# Substitutions in a minibinder against a DNA replication and repair protein

The target was a DNA replication and repair protein from Enterobacterales, possibly a single domain of it.

Target sequence: MTRYEQLRPWDKELIPLAEQISTWRAEYSAGIAADMADTCKQFLPEFSLTFSFQRGWEKETEYAEVLERNFERDRQLTYTAHGPHKADLRIRADGAPVEDTLSRGQLKLLMCALRLAQGEFPHP

Starting binder sequence: LRHLFRRARSLKRKIIRILKKIREGPDDDLRDQLDDALDEAEDVFDQLDDELGPKGLPPNSTMRKFDAFIERENDGKFNELAEAYAEILRRRR

Predicted starting complex, target first:
């Protein structure tokens, strides 16, 4: 009998919320990928930029499995190490992290481009 | 709030025009115009962040900025999910 066979009440509620949040983020990221790429190309044409949505836990793994596997570690840390609260958008320039490639001024332009790519447009 | 999105769209176009001109020939006046436009964009972003209120999810990241736009596209329902998640996360401790 595993300790996880009786899922904690919190985990039963946490899992579907994490999945919903991550699904909406993934769909949004995919939906604006072209606009992000176009805006960033116009702001920083000298770089080949790629964007990767990181949902906050390991790929191709159910969130329930991640919570079960990390149960003891999370208890000891008093902190849930994985989940949508750890999500990020990873950006690479010419195959390397932008933080390692872009100047401070170029990073400011990049962040501005990302925010402005999300601007609202009237539809025809 | 819709006014803030219109300002953001206008700033995007303006910044692209300025950057194109700078690439045709560097100019201190164009650089100043770029810096001013970037500062104005930051003001718009600050106002958008204020209007969307607290998320309940942990600290600043690029995803928090995406969350703000997901929120607008879904009539507040994303914030409901994020706040419920954050509350349960706190109780899990």
């Amino acid at each position: 009998m595993t300790r996880y066979e009786q899922l904690r009440p919190w985990d039963k509620e946490l899992i579907p919320l994490a999945e919903q949040i991550s699904t909406w983020r993934a769909e949004y990221s995919a939906g604006i990928a072209a606009d992000m790429a176009d805006t960033c190309k116009q702001f920083l044409p000298e770089f080949s930029l790629t964007f990767s949505f990181q949902r906050g836990w390991e790929k191709e793994t159910e969130y329930a499995e991640v919570l079960e596997r990390n149960f003891e570690r999370d208890r000891q840390l008093t902190y849930t190490a994985h989940g949508p609260h750890k999500a990020d958008l990873r950006i690479r320039a010419d195959g390397a992290p932008v933080e390692d490639t872009l100047s401070r001024g170029q990073l400011k332009l990049l962040m501005c481009a990302l925010r402005l790519a999300q601007g609202e447009f009237p539809h025809p | 709030l819709r006014h803030l999105f219109r300002r953001a769209r206008s700033l995007k176009r303006k910044i692209i025009r300025i950057l194109k001109k700078i690439r045709e020939g560097p100019d201190d006046d164009l650089r100043d115009q770029l810096d001013d436009a970037l500062d104005e964009a930051e003001d718009v972003f600050d106002q958008l962040d204020d209007e969307l209120g607290p998320k309940g999810l942990p600290p600043n990241s690029t995803m928090r900025k995406f969350d703000a736009f997901i929120e607008r596209e879904n009539d507040g329902k994303f914030n409901e999910l994020a706040e419920a998640y954050a509350e349960i996360l706190r109780r899990r401790r």

All structures and effects on binding were computed predictions, not measurements.

## The target's R25, R115 and W10

Step 1 introduced D49N/D67E at binder aspartates that formed salt bridges with target R115 and R25, respectively. The pair was predicted to render the binder no more or less sticky, and the starting design remained the parent. E67 kept its bridge while N49 made no steady contact, suggesting that the bridge to R115 was dispensable.

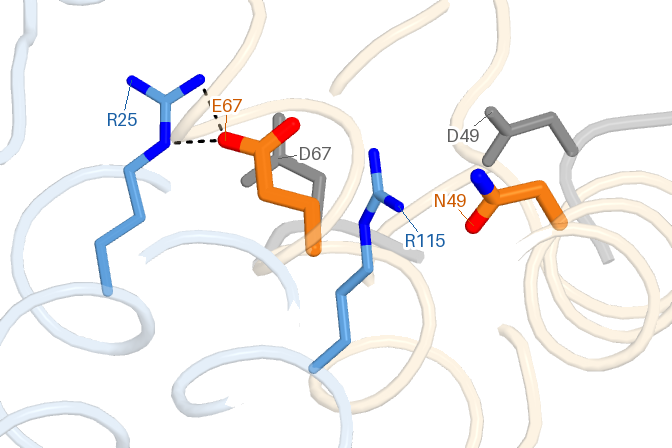
D49N/D67E beside target R115 and R25, with old side chains in gray, new ones in orange and target residues in blue. Throughout, dashed lines are the polar contacts of just the one model drawn; only those that persist from model to model count as bonds in the text.

Step 2 introduced A82Q/R91Y. Binder A82 grazed target I21, and R91 lay against target W10. The variant did essentially nothing to predicted binding and was set aside. Q82 only brushed target I21 and R25, while Y91 rested on W10, which apparently accepted either an arginine or a ring.

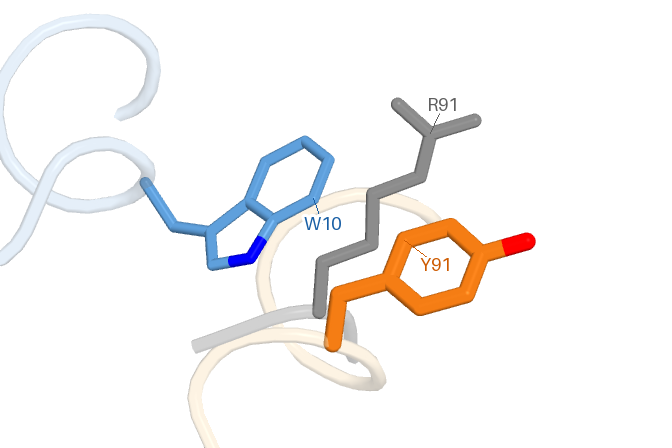
R91Y beside target W10.

## The target's F43, C112–L116 and W24

Step 3 introduced L19M/F45M/L48F/K77N. Binder L19 contacted target F43, F45 covered target C112, R115 and L116, L48 skimmed target R115, and K77 lay on target W24. This form was predicted to perform far worse than the parent and was dropped. It could not be placed reliably on the target, so contacts offered no explanation.

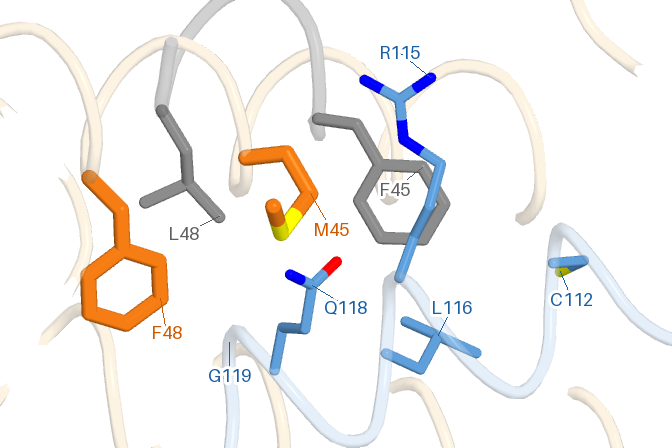
F45M and L48F beside target C112, R115 and L116.

Step 4 introduced K77M alone, replacing the binder lysine on target W24. Predicted stickiness stayed about the same, and the parent was kept. M77 also lay on the indole, so the contact probably depended on the aliphatic chain more than the charge.

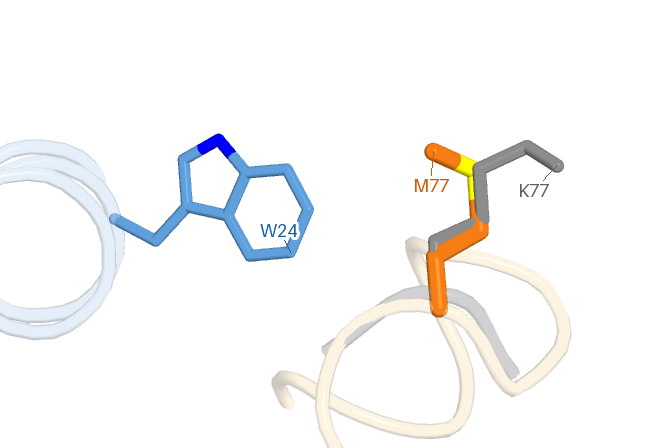
K77M beside target W24.

Step 5 introduced N74Y at another binder position touching target W24. The substitution improved predicted binding and gave the new parent. Y74 packed against W24 and added a hydrogen bond to target E27, although binder I70 lost touch with W24. A ring plausibly covered the tryptophan better than a small amide had.

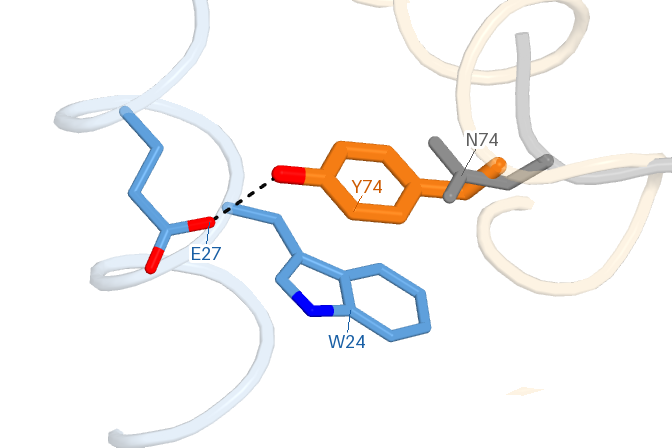
N74Y beside target W24 and E27.

## The target's D11, K108–L116 and F43

Step 6 introduced F45L/P59K/F69A/R92M. Binder F45 covered target C112, R115 and L116, P59 had no steady partner, and F69 contacted target Y28, Q118 and G119. Binder R92 formed salt bridges with target D11 and D74 and a hydrogen bond with target T80. The variant performed worse than the parent in the prediction and was discarded. M92 exchanged those polar interactions for packing on target W10, L45 lost C112, A69 lost G119, and K59 approached the like-charged target R25. Any of these could have contributed.

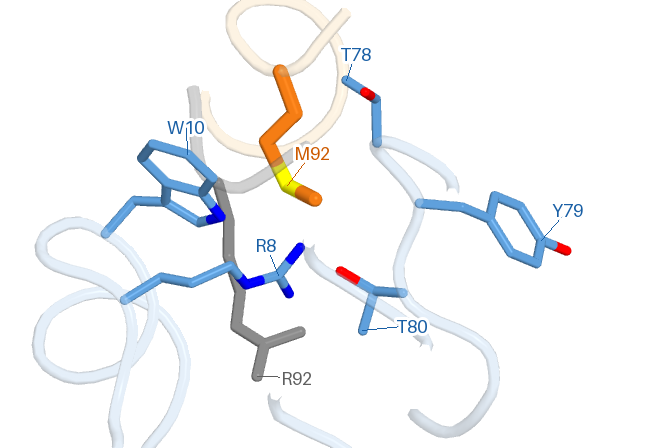
R92M near target R8, W10 and T80, with the old binder laid onto the new pose.

Step 7 introduced L11R/L38K/F45Y/K77T. Binder L11 grazed target L116, L38 lay against target K108, L109 and C112, F45 covered the neighboring patch, and K77 touched target W24. The set rendered the modelled binder far less sticky and was not retained. R11, K38 and T77 kept their partners, but Y45 touched only target R115. Placing a positive charge beside K108 and on a nonpolar surface may have been costly, as may the lost packing at position 45.

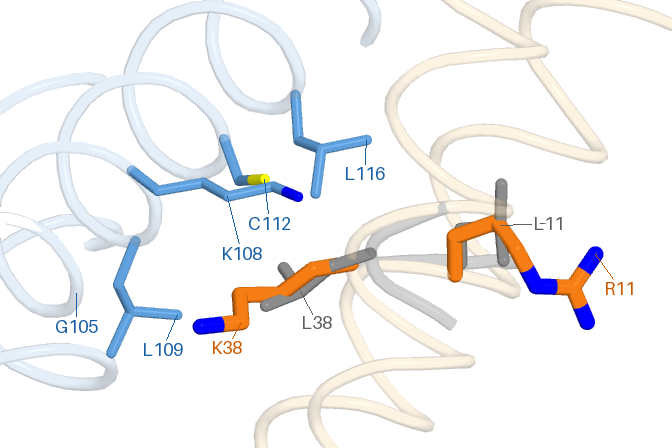
L38K and L11R near target K108, L109, C112 and L116.

Step 8 introduced I15L/D49E, where binder I15 contacted target F43 and D49 paired with target R115. The computed effect on binding was negligible, and the parent stood. Both interactions survived, as suited such conservative exchanges, while binder D46 gained a bridge to R115 and F45 lost target C112.

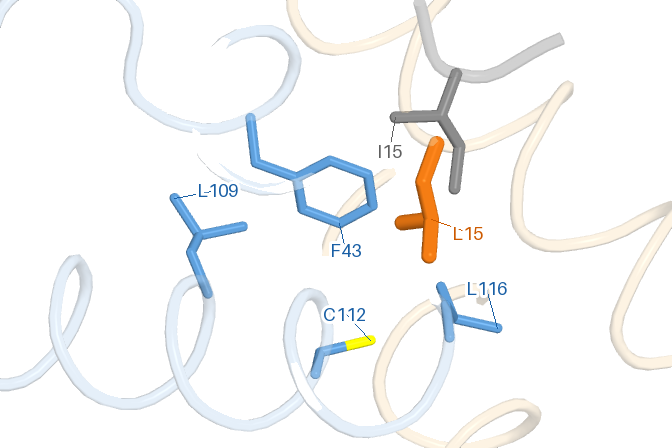
I15L near target F43, L109, C112 and L116.

## The target's W24–Y28 and C-terminal region

Step 9 introduced R72L/Y74W. Binder R72 brushed target F121 and P122, and Y74 engaged target W24 and E27. This form was predicted to perform on a par with the parent, which was kept. L72 merely grazed F121, and W74 packed on W24 without bonding to E27. The benefit of an aromatic residue here therefore probably came mainly from its ring.

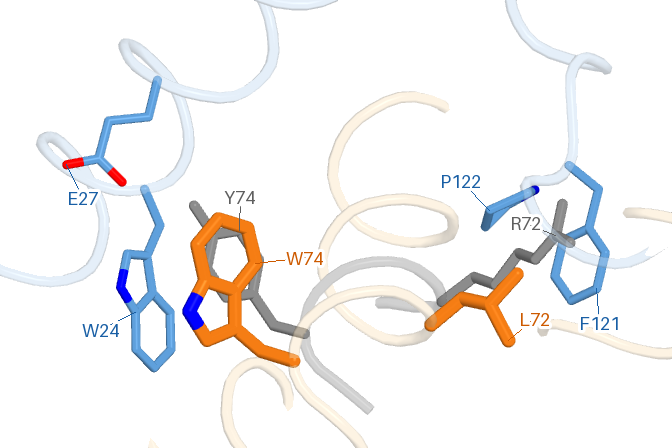
R72L/Y74W near target W24, E27, F121 and P122.

Step 10 introduced A8Q/F69Y. Binder A8 hardly reached target L116, while F69 contacted target Y28, Q118 and G119. The pair made the binder stickier in the prediction and was carried forward. Q8 packed on L116 and G119 and hydrogen-bonded to the backbone of target R115. Y69 kept Y28 and Q118 while adding packing and a hydrogen bond to R115. Either new polar group could have helped, and their effects were not separated.

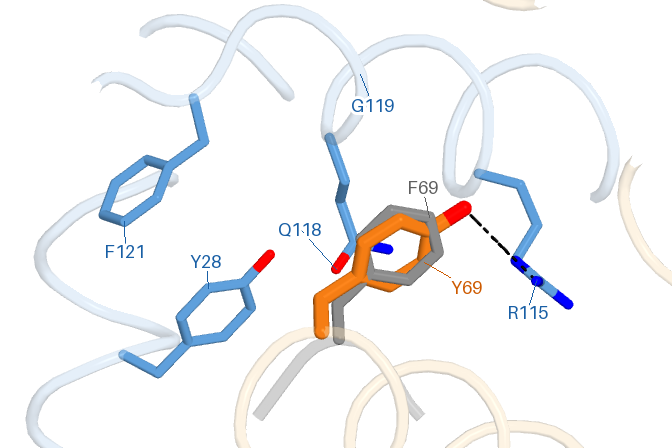
F69Y among target Y28, R115, Q118 and G119.

## The target's Y28 and L14–H85 pocket

Step 11 introduced Y69L/E73I/Y85F/I88V. Binder Y69 engaged target Y28, R115 and Q118, and E73 touched target Y28 and F121 and hydrogen-bonded to H123. Binder Y85 filled a pocket of target L14, L17, A18, I21, P84 and H85, with hydrogen bonds to Y63 and H85, while I88 contacted target W10, E13 and L14. The variant reduced predicted binding and was dropped. F85 and V88 kept their packing, but the hydrogen bonds from positions 69, 73 and 85 vanished. L69 also lost all contact with R115, one plausible cause.

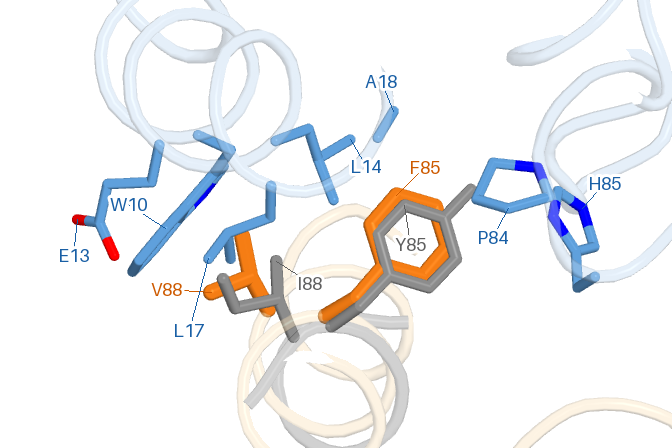
Y85F and I88V near target W10, L14, L17 and H85.

Step 12 introduced Y69K alone, replacing the binder ring that met target Y28, R115 and Q118. This form was predicted to perform worse than the parent and was not kept. K69 still touched Y28 and hydrogen-bonded to the Q118 backbone, but lost R115. A flexible cation was probably a poor replacement for a ring beside an arginine.

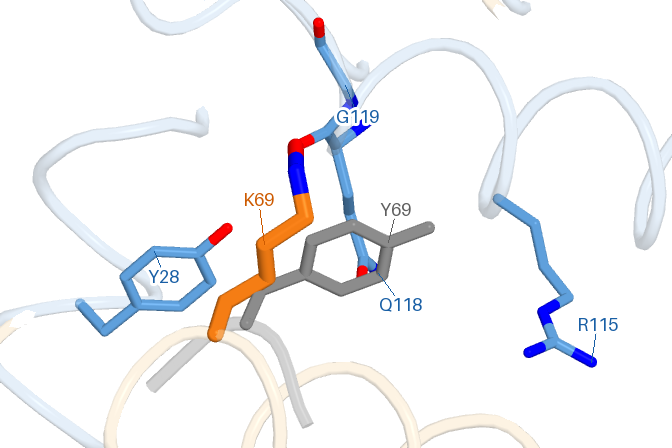
Y69K among target Y28, R115, Q118 and G119.

Step 13 introduced F5Y/Y69T/F78L/Y85E. Binder F5 touched target G119, Y69 spanned target Y28, R115 and Q118, F78 covered target I21, W24 and R25, and Y85 occupied the pocket. The set lowered predicted stickiness and was discarded. Y5 shifted to target H123, T69 had no steady contact, L78 kept only I21, and E85 kept only target L14. Lost aromatic packing and a charge at a largely nonpolar pocket were likely causes.

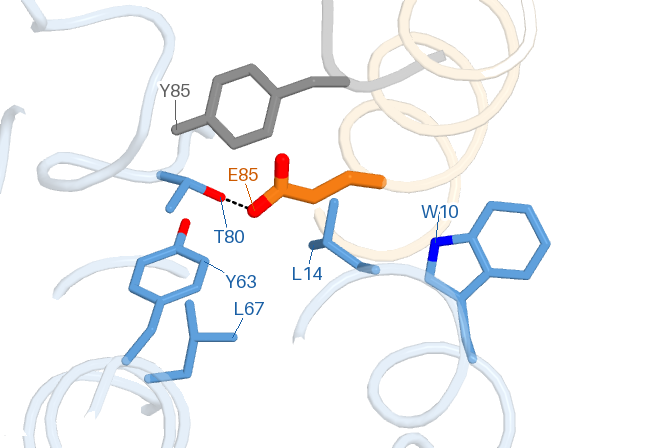
Y85E near target L14, Y63 and L67, with the old binder laid onto the new pose.

Step 14 introduced E73Y/Y85F at the binder residues that hydrogen-bonded to target H123 and to target Y63 and H85, respectively. Predicted binding was essentially unaffected, and the parent stayed. Y73 packed on target Y28 and F121, and F85 preserved the pocket packing. The lost hydrogen bonds appeared dispensable, unless the two effects cancelled.

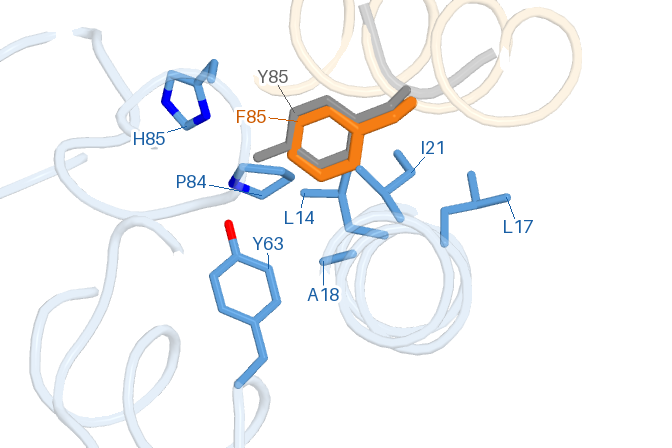
Y85F among target L14, L17, I21, Y63 and H85.

Step 15 introduced P54N/E73Y/A82L/Y85F, repeating that pair and also replacing binder P54, which had no steady contact, and A82, which grazed target I21. This form was predicted to outperform the parent and replaced it. L82 packed on I21, Y73 also reached target P124, and N54 stayed free of steady contacts. Comparison with step 14 pointed to the added substitutions. Nonpolar packing by L82 was the simplest explanation, though a loop effect from N54 remained possible.

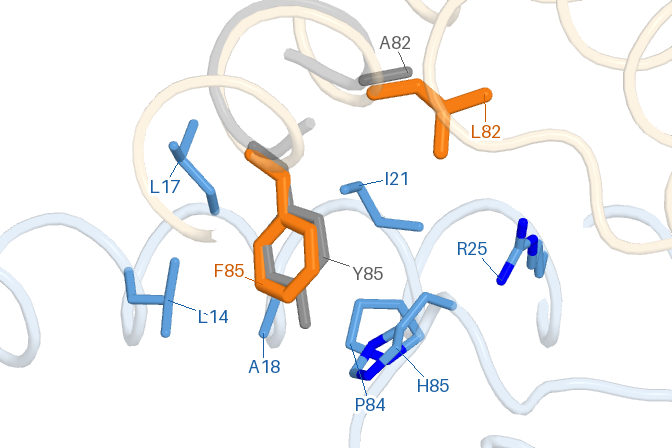
Y85F and A82L near target L17, I21 and H85.

## The target's T80, M36 and F121

Step 16 introduced D49Q/L89E. Binder D49 paired with target R115, and binder L89 lay against target T80 and H85. The pair was predicted to render the binder far less sticky and was dropped. Q49 made no steady contact, E89 hydrogen-bonded to T80 but left H85, and binder F45 lost target C112 and L116. Because losing the D49 bridge was tolerated in step 1, a partly buried charge at position 89 was the likelier cause.

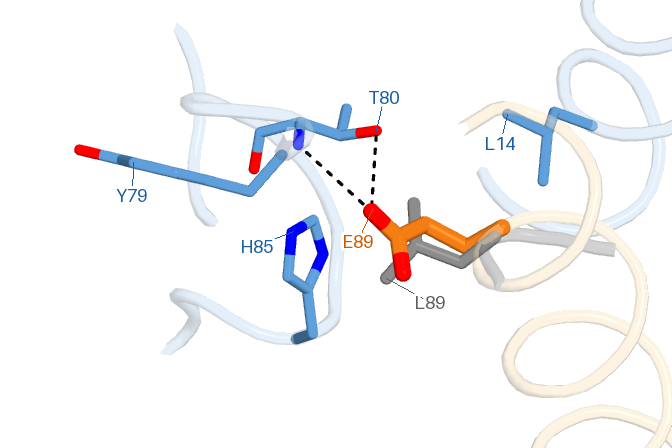
Binder L89E near target L14, T80 and H85.

Step 17 introduced Q8I/R9V/F66W/K77M. Binder Q8 touched target L116 and G119, and R9 hydrogen-bonded to the G119 backbone and touched target E120. Binder F66 sat among target Y28, I32, M36, L89 and Q118, and K77 lay on target W24. The variant weakened predicted binding and was set aside. I8 and M77 kept their partners, V9 lost the hydrogen bond, and W66 exchanged I32 for target S29. Binder Y69 also lost its hydrogen bonds to target R115. The larger indole may have disturbed the fit, though it was not tested alone.

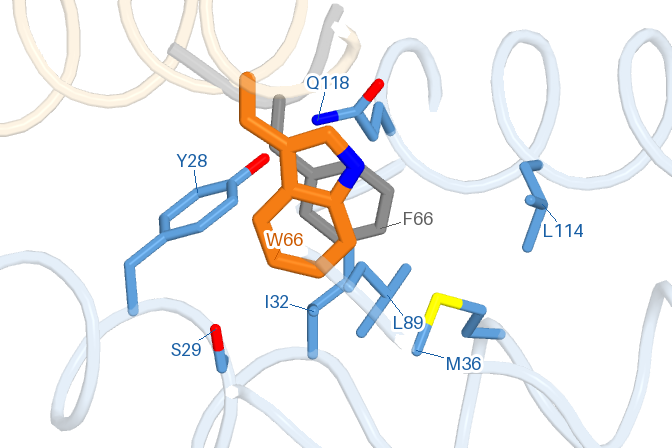
F66W among target Y28, S29, I32, M36 and Q118.

Step 18 introduced Y73L, where the binder tyrosine contacted target Y28, F121 and P124. This form performed worse than the parent in the prediction and was not adopted. L73 reached only F121. Since glutamate and tyrosine had both touched Y28 as well, leucine probably spanned the site less effectively.

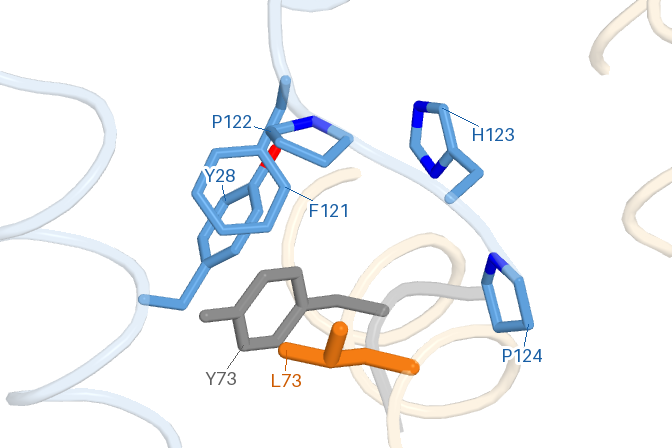
Y73L near target Y28, F121 and P124.

## What the predictions favored

The best design came from step 15 and carried A8Q/P54N/F69Y/E73Y/N74Y/A82L/Y85F. It had a confidently modelled interface and was predicted to bind far better than the starting design.

Final binder sequence: LRHLFRRQRSLKRKIIRILKKIREGPDDDLRDQLDDALDEAEDVFDQLDDELGNKGLPPNSTMRKFDAYIERYYDGKFNELLEAFAEILRRRR

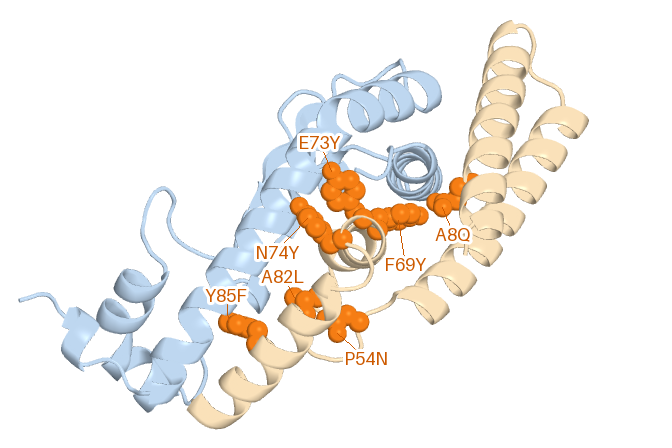
The final complex, with the target in pale blue, the binder in pale orange and side chains differing from the start as orange spheres.

The predictions favored aromatic residues around target W24 and Y28: tyrosine or tryptophan at binder position 74, tyrosine at 69, where it also bonded to target R115, and tyrosine over leucine at 73. The target's L14–H85 pocket accepted either tyrosine or phenylalanine at binder position 85. Leucine at 82 and glutamine at 8 accompanied predicted gains but were never isolated.

The favored design also kept nonpolar binder residues L19, L38, F45, F66, F78 and L89, along with R92 against the target's acidic D11 and D74. Every variant altering one of these fared worse, though always alongside other substitutions. Binder positions 15, 49, 67, 72, 77 and 91 tolerated at least some change.

The predictions argued against lysine at binder position 69 and, less directly, against removing the ring there or placing charges at 38, 85 or 89. Overall, they favored preserving nonpolar packing over gaining hydrogen bonds at its expense.